Mutating a minibinder against bacterial ribosomal protein uS8

This site on uS8, a protein of the bacterial small ribosomal subunit, posed a mixed chemical problem. Loops rich in arginine, lysine and glycine lay beside exposed hydrophobic side chains and a few acidic ones, so a binder had to cover nonpolar surface without leaving charges or backbone groups short of partners.

Target sequence: MITDPIADMIARINNAIKARKDEVAIPNSKIKEKIAEILKREGYIEDYVISEEDKKGNQATLIIKLKYLGRRNTKPAITKIERVSKPGRRKYVPIDELPYVQKGLGIAILTTNKGIVTDAEARKLRVGGEVICYVW

Starting minibinder, 66 residues: QSKAEVLRDIADRLTRKFLNGDDEEKLITKQEYQMFARRYGNDDEEMRGKTRYFFGLVDAYEKAQQ

Computed backbone of the complex, before any changes:
């Protein structure tokens, strides 16, 4: 039983990066798919796909293609993803307290009343929200 | 520190990292600046200027490698 499915996703990504894997497979959900979409458009992953062929029970598999920088692929585009808001210890921030992750080199991913967005997008939309994770 | 000061500091640090790095570090820094500039490279005239300056350095470096 997984009590925090987003923490599980984060752990799988961080572990795959440590092992320098090209891909990581994660049980999919709609929120995980939206997180992957943000990671792709922000340049942290190469791509993602939802695979029905590899599903377990009624749950499709999210396959993330990890991204590495440099000619020799020596540096992961993702240094780390950190779970922030957890069941039983939620983290909400108003618009004027939106964080700058790693002095602005990273992002925060938030749930807001206007959808799941980055800290930069939340500032443009002038909304606060619940901080899902930091990525840097 | 204000938002503008934070962003300028990041742009300056990436520029120094590019200038000081070897060939591999320069490529990594180019890629990092591209990610940064997607989010903030057009925030104001100063950031646009820093972005133009940085990629001018990249262009000069890449021409020198040909």
């Amino acid at each position: 039983m997984i009590t925090d499915p987003i923490a599980d996703m984060i752990a799988r990504i961080n572990n795959a990066i440590k092992a320098r894997k090209d891909e990581v497979a994660i049980p999919n959900s709609k929120i995980k798919e939206k997180i992957a979409e943000i990671l792709k458009r922000e340049g942290y992953i190469e791509d993602y796909v939802i695979s029905e062929e590899d599903k377990k029970g009624n749950q499709a598999t999210l396959i993330i293609k990890l991204k590495y920088l440099g000619r020799r692929n020596t540096k992961p585009a993702i240094t780390k993803i950190e779970r922030v808001s957890k069941p039983g210890r939620r983290k909400y921030v108003p618009i004027d307290e939106l964080p700058y992750v790693q002095k602005g080199l990273g992002i925060a991913i938030l749930t807001t009343n206007k959808g799941i967005v980055t800290d930069a997008e939340a500032r443009k939309l002038r909304v606060g929200g619940e901080v899902i994770c930091y990525v840097w | 520190q204000s938002k503008a000061e934070v962003l300028r500091d990041i742009a300056d640090r990436l520029t120094r990292k590019f200038l000081n790095g070897d060939d591999e570090e320069k490529l990594i820094t180019k890629q990092e600046y591209q990610m940064f500039a997607r989010r903030y490279g057009n925030d104001d005239e100063e950031m646009r200027g820093k972005t133009r300056y940085f990629f001018g350095l990249v262009d000069a470096y890449e021409k020198a490698q040909q």

All structures and effects described here were computed, and none was measured. Each variant was made from the parent, meaning the best design up to that point. Mutations were always in the binder, which initially met the target through its first two helices.

1. Glutamate in place of Leu27 made the predicted binding far superior to that of the starting design. On helix 2, the leucine had rested against target Gly70 and Arg71. Glutamate kept both contacts and added a salt bridge to Arg71, so matching the loop's positive charge probably explained the gain. This variant became the parent.

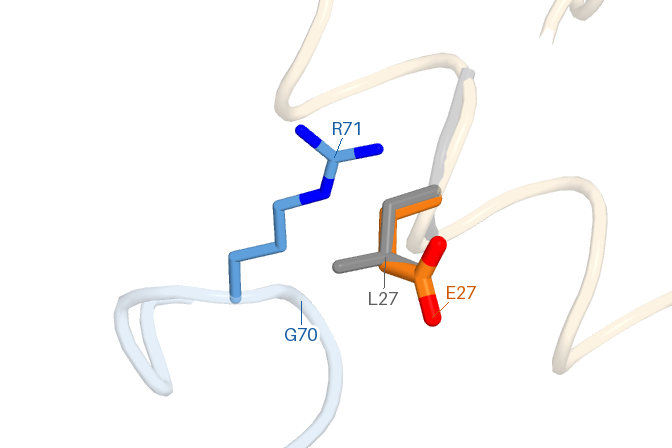
Glutamate (orange) in place of Leu27 (gray), with target Gly70 and Arg71 in blue. The close-ups each come from a single predicted structure, whose polar contacts are dashed; the text follows the consensus of the predictions, so the two can differ.

2. With glycine in place of Glu24 and arginine in place of Gln31, modelled binding diminished sharply. In the parent, both helix 2 residues had hydrogen-bonded to one target loop: Glu24 to Thr74 and the backbone of Arg71 and Arg72, and Gln31 to the Gly70 backbone. The variant could not be placed reliably on the target, and the blame could not be divided.

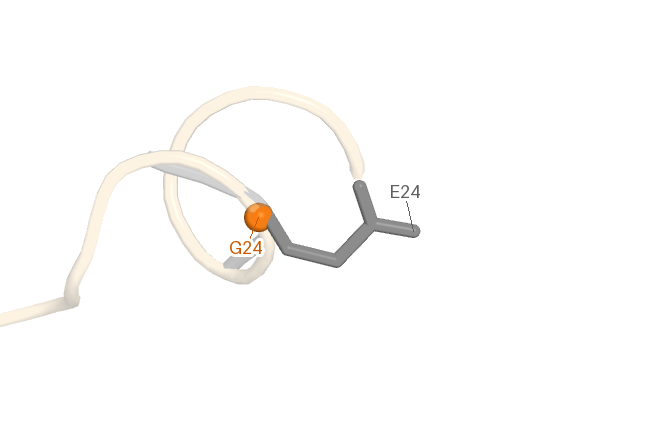
Glycine in place of Glu24, with the parent overlaid on the new pose and no target residue near enough to draw.

3. Alanine in place of Arg13, together with methionine in place of Glu27, greatly decreased the predicted affinity. Arg13, on helix 1, had only grazed target Lys103 and Leu105, whereas Glu27 had paired with target Arg71. Losing that charge seemed the likelier cause, but no trustworthy complex emerged to support the idea.

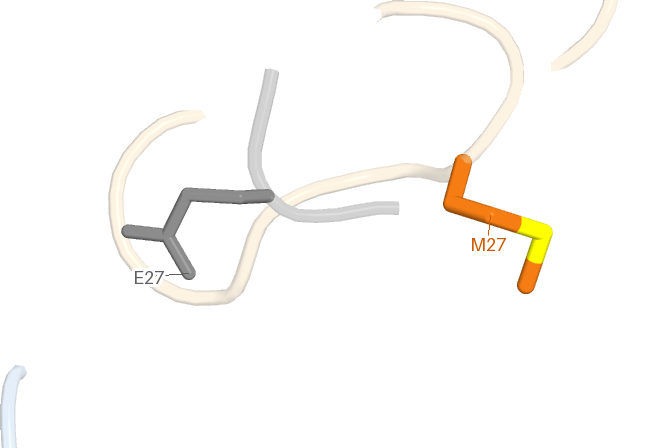
Methionine in place of Glu27, with the parent superimposed on the new pose and no target residue within drawing range.

4. The variant with tryptophan in place of Lys17 and phenylalanine in place of Gln31 was predicted to be a badly impaired binder. It removed a helix 1 positive charge from beside target Lys75, but also the amide that had bonded to the target's Gly70 backbone. The aromatic rings may have been hard to accommodate, although the pose was too uncertain to tell.

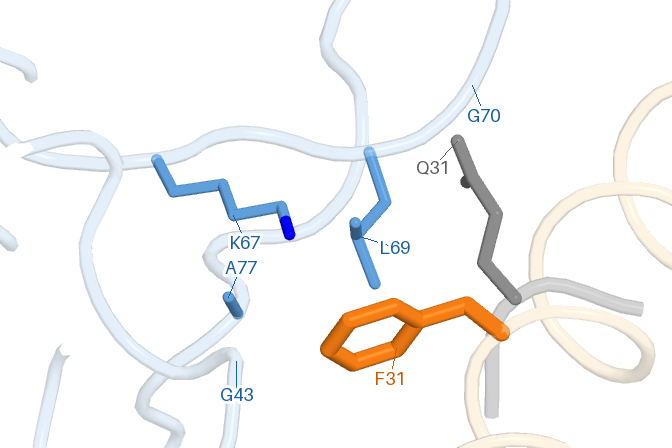
Phenylalanine in place of Gln31, with target Gly43, Lys67, Leu69, Gly70 and Ala77.

5. Methionine in place of Glu24 was computed to be highly detrimental to binding, and no dependable pose was found. Methionine offered similar length but no carboxylate, which suggested that the hydrogen bonds to target Arg71, Arg72 and Thr74 mattered more than filling the space.

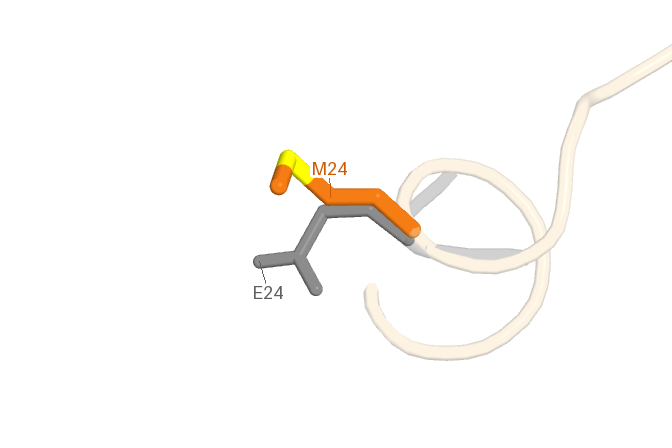
Methionine in place of Glu24, with the parent laid over the new pose and no target residue close enough to show.

6. Aspartate in place of Glu24 and lysine in place of Arg52 left the binder inferior to the parent in predicted binding. Position 52, on helix 3, had no consistent target contact with either side chain. Asp24 still bonded to target Thr74 and the Arg71 backbone, but lost the bond to the Arg72 backbone and its packing against the loop, presumably because it was one methylene shorter.

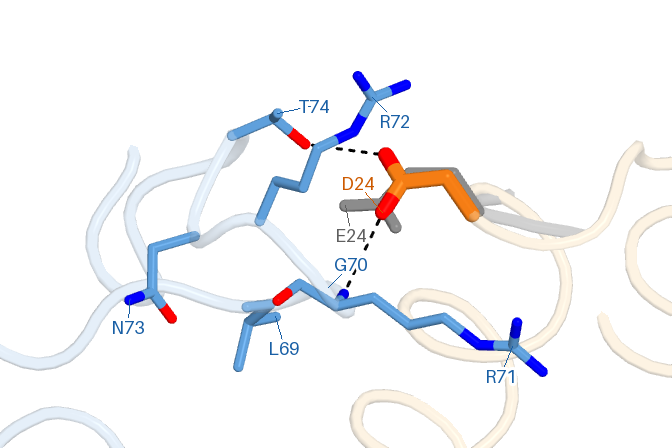
Aspartate in place of Glu24, with target residues Leu69 through Thr74.

7. With valine in place of Glu27, expected binding fell steeply, and the binder's placement became uncertain. Valine could not form the salt bridge to target Arg71, and its short, beta-branched side chain was also a poor match for a helix. Either could have contributed.

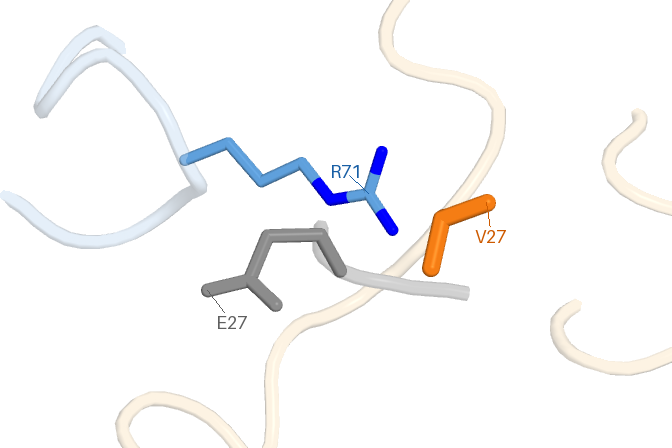
Valine in place of Glu27, with target Arg71 and the parent overlaid on the new pose.

8. Aspartate in place of Glu27, combined with lysine in place of Arg39, greatly lowered the computed affinity. Asp27 retained its packing and the bridge to target Arg71. On helix 2, Arg39 had bridged to target Glu42, leaned on Ile107 and bonded to the Gly106 backbone, whereas lysine only bonded to the target's Gly104 backbone. Helix 1 also lost some packing. The contacts pointed toward position 39, without clearing the aspartate.

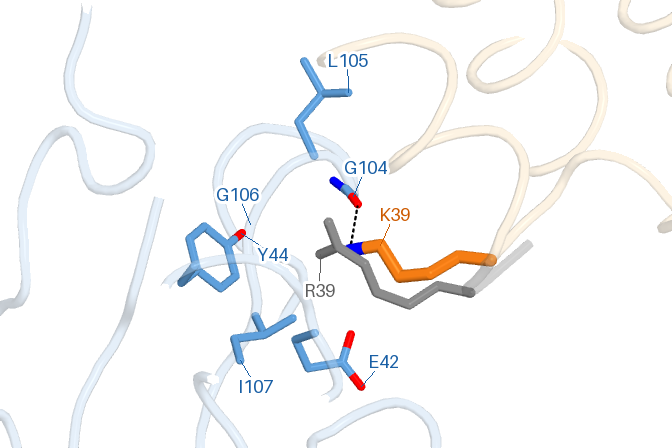
Lysine in place of Arg39, with target Glu42, Tyr44 and Gly104 through Ile107.

9. The variant with arginine in place of Glu32 was modelled as a roughly equivalent binder, and the parent stayed. This helix 2 position exchanged a salt bridge with target Lys75 for a like-charge encounter. However, arginine also lay against target Leu69 and hydrogen-bonded to the backbone of Pro76 and Ala77, which plausibly compensated.

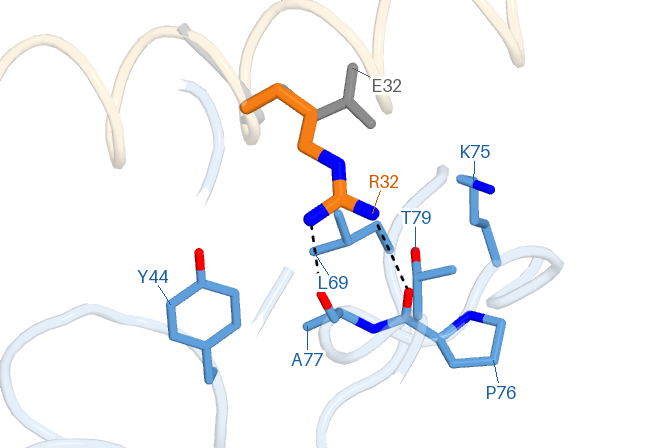
Arginine in place of Glu32, with target residues including Leu69, Lys75, Pro76 and Ala77.

10. Histidine in place of Lys3 was predicted to benefit binding. Near the start of helix 1, lysine had simply touched target Tyr100. Histidine kept that contact, added a hydrogen bond to the tyrosine and reached target Arg123, while the binder's Arg39 gained a backbone hydrogen bond with target Lys124. A compact polar ring apparently suited this spot, and His3 was carried forward.

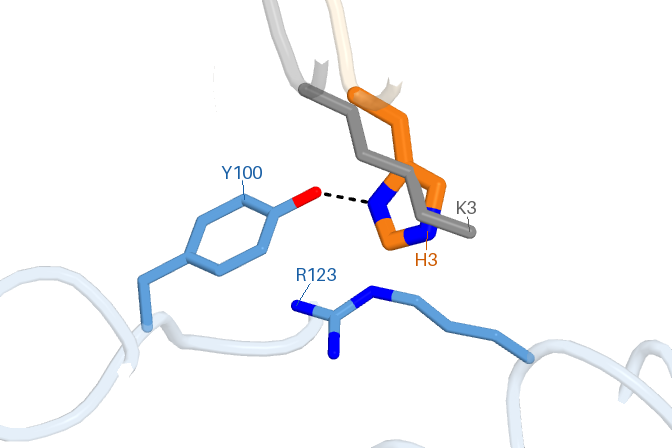
Histidine in place of Lys3, with target Tyr100 and Arg123.

11. Aspartate in place of Glu24, this time alone, made modelled binding inferior to the new parent's. The bonds to target Thr74 and the Arg71 backbone survived, but the residue lost its loop packing, along with both its salt bridge and its backbone bond to target Arg72. With charge unchanged, reach was the probable explanation.

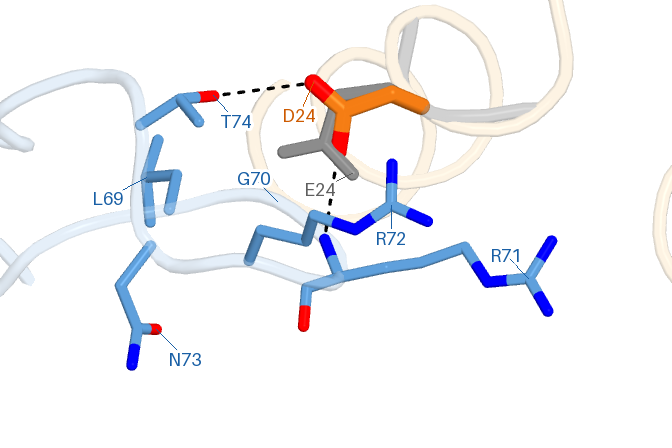
Aspartate in place of Glu24, beside the target stretch from Leu69 to Thr74.

12. With tyrosine in place of Glu24, predicted binding was greatly diminished. The tyrosine made no lasting contact with the target, so all of glutamate's interactions with the basic loop vanished. A bulky neutral ring seemed unable to stand in for the carboxylate.

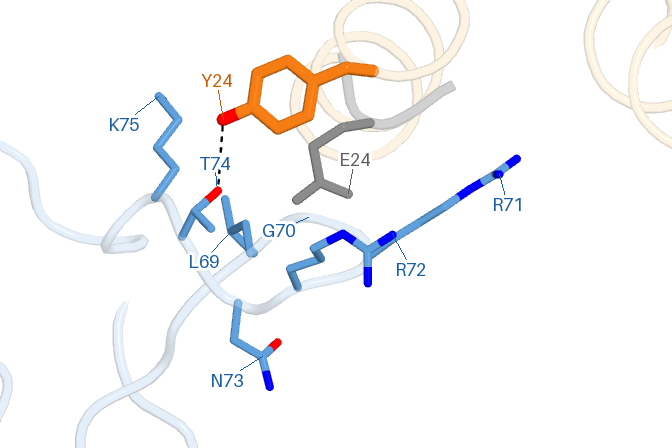
Tyrosine in place of Glu24, with target residues Leu69 through Lys75.

13. Alanine in place of Ile10 and tyrosine in place of Arg13 greatly increased the expected affinity. Ile10, on helix 1, had touched target Gly104 and Leu105, and alanine kept only Leu105. Tyr13 settled against that same leucine, which arginine had merely brushed. The ring may have covered it better while removing a positive charge near target Lys103, but neither mutation was tested alone. Both entered the parent, although His3 lost its contact with target Arg123.

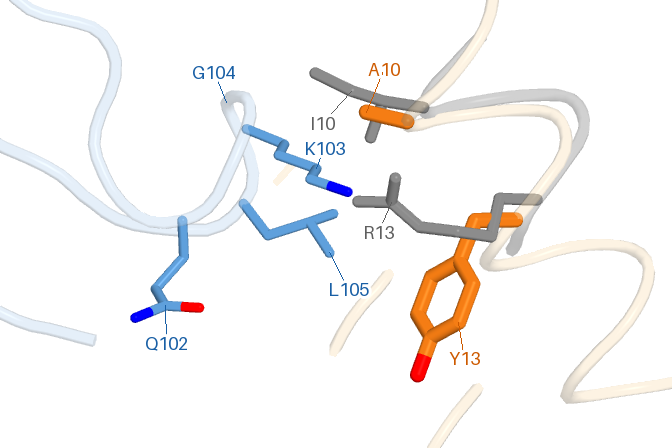
Alanine in place of Ile10 and tyrosine in place of Arg13, with target Gln102 through Leu105.

14. For tyrosine in place of Gln31, the computed verdict was a binder about equal to the parent. Tyrosine stayed against target Leu69, added packing with Gly43 and Lys67, and hydrogen-bonded to the Gly43 backbone instead of Gly70. Meanwhile the binder's Glu24 lost its salt bridge to target Arg72. Gains and losses seemingly cancelled, and the mutation was not kept.

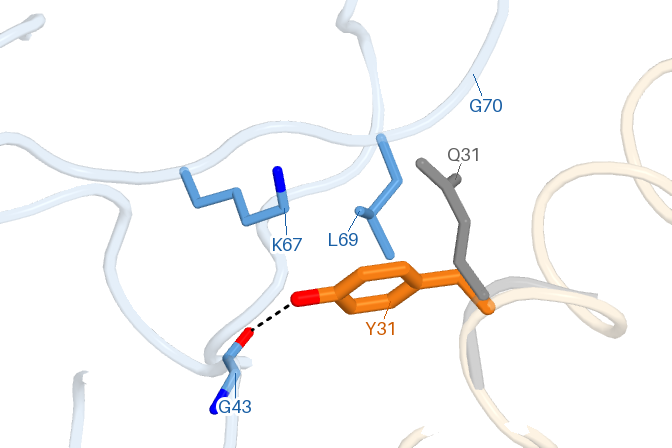
Tyrosine in place of Gln31, with target Gly43, Lys67, Leu69 and Gly70.

15. Methionine in place of Leu14 and tyrosine in place of Met35 were together about neutral for predicted binding, so the parent stood. On helix 1, Met14 covered target Leu105 as leucine had. On helix 2, Tyr35 kept target Gly43 but traded Tyr44 for Arg41 and Glu42, while the binder's Arg38 let go of Arg41. Contacts appeared to be redistributed with little net effect.

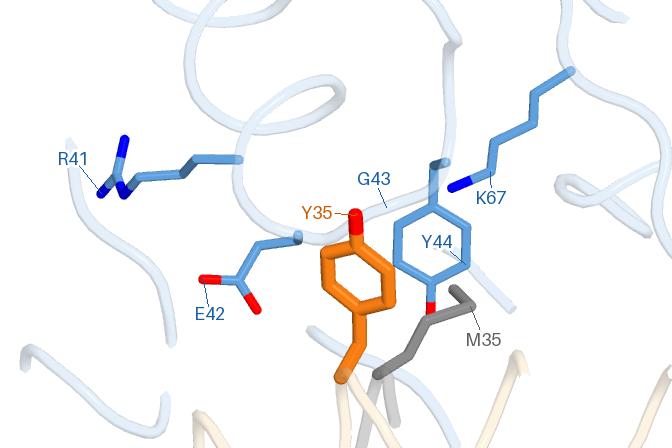
Tyrosine in place of Met35, with target Arg41 through Tyr44 and Lys67.

16. Arginine in place of Phe36 made the binder inferior to the parent in modelled affinity. The helix 2 phenylalanine had only skimmed target Gly104 and Leu105, while arginine pressed against Leu105 and bonded to its backbone. These local contacts did not explain the decline. Possible causes included the cost of partly burying a charge and the loss of Glu24's packing against target Arg72 and Thr74.

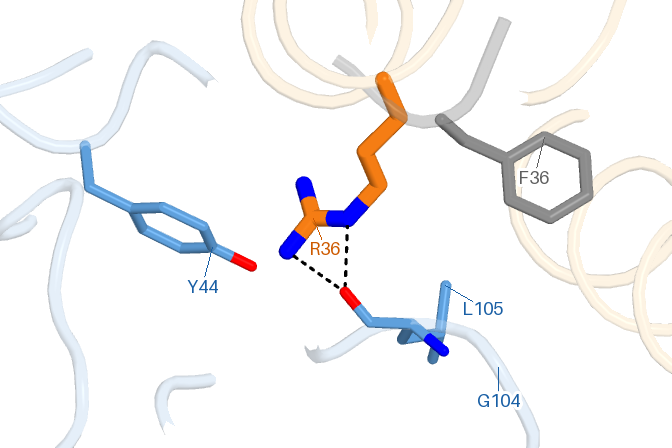
Arginine in place of Phe36, with target Tyr44, Gly104 and Leu105.

17. Isoleucine in place of Leu14 did not appreciably alter the predicted affinity and was not adopted. Both isomers rested on target Leu105, and no other contact changed. As with methionine, hydrophobic character seemed to matter more here than exact shape.

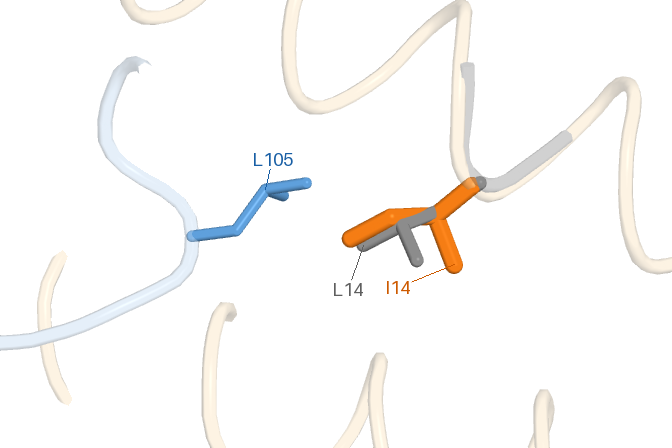
Isoleucine in place of Leu14, with target Leu105.

18. The variant with leucine in place of Glu32 and aspartate in place of Arg38 was computed to be a comparable binder, leaving the parent unchanged. Leu32 swapped the bridge to target Lys75 for contact with Leu69. Farther along helix 2, Asp38 made no stable contact, giving up arginine's bridge to target Glu42 and its hold on Arg41. Relief of like-charge repulsion near Arg41 may have offset some of this.

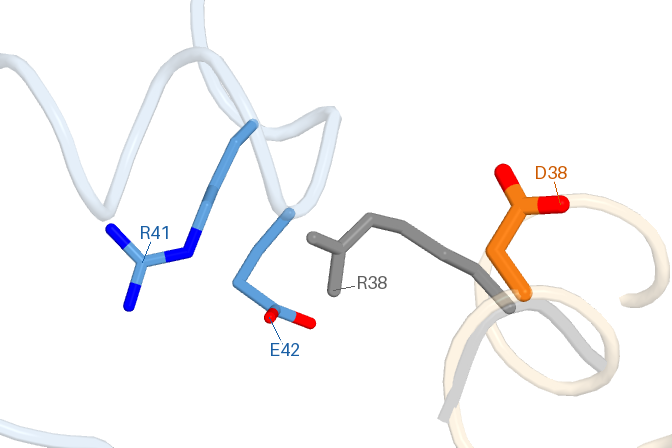
Aspartate in place of Arg38, with target Arg41 and Glu42.

19. Alanine in place of Arg39 was detrimental to predicted binding. Truncation removed the salt bridge to target Glu42, the packing against Ile107 and a hydrogen bond to the Leu105 backbone, leaving only glancing contacts. The binder's Asp43 also lost its bridge to target Lys124. A new bond from binder Tyr40 to target Asp119 was apparently too little to compensate.

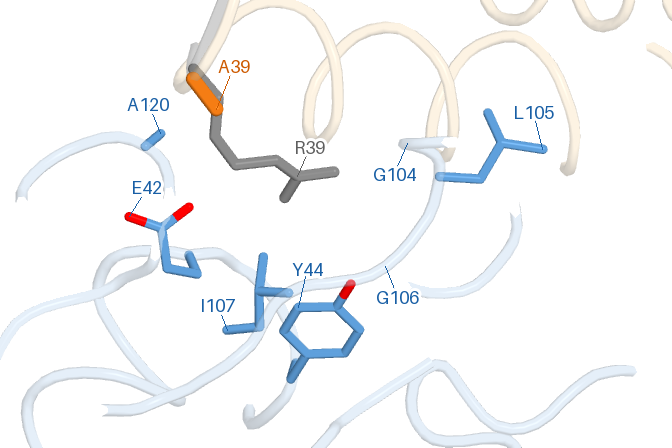
Alanine in place of Arg39, with target residues including Glu42, Leu105, Ile107 and Ala120.

The best design was variant 13, which carried His3, Ala10, Tyr13 and Glu27. It ranked far above the start in predicted binding, and its interface was modelled with confidence.

Final sequence: QSHAEVLRDAADYLTRKFLNGDDEEKEITKQEYQMFARRYGNDDEEMRGKTRYFFGLVDAYEKAQQ

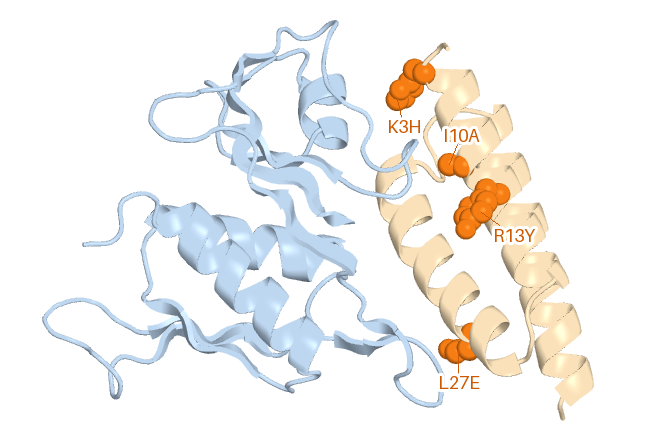
The final complex, with the target in pale blue, the binder in pale orange and side chains differing from the start as orange spheres.

The predictions favored glutamates at binder positions 24 and 27, facing the target's basic loop around Arg71. Position 24 appeared to need both charge and reach, since aspartate was worse and neutral replacements were far worse. At position 27, glutamate far outranked leucine and valine, although the final model retained its packing against target Arg71 without the salt bridge. Arginine was preferred at position 39, where it spanned target Glu42 and the loop around Leu105.

On helix 1, the predictions favored histidine at position 3 against target Tyr100, and a nonpolar cover for target Leu105, made of Ala10 and Tyr13 together with a hydrophobic residue at 14. Binder positions 31, 32, 35 and 38 tolerated some substitutions, generally when other contacts replaced those lost, though arginine and phenylalanine at 31 appeared only in pairs that fared badly. The changes to avoid were neutralizing either key glutamate, shortening Glu24 or Arg39, and putting arginine in place of Phe36.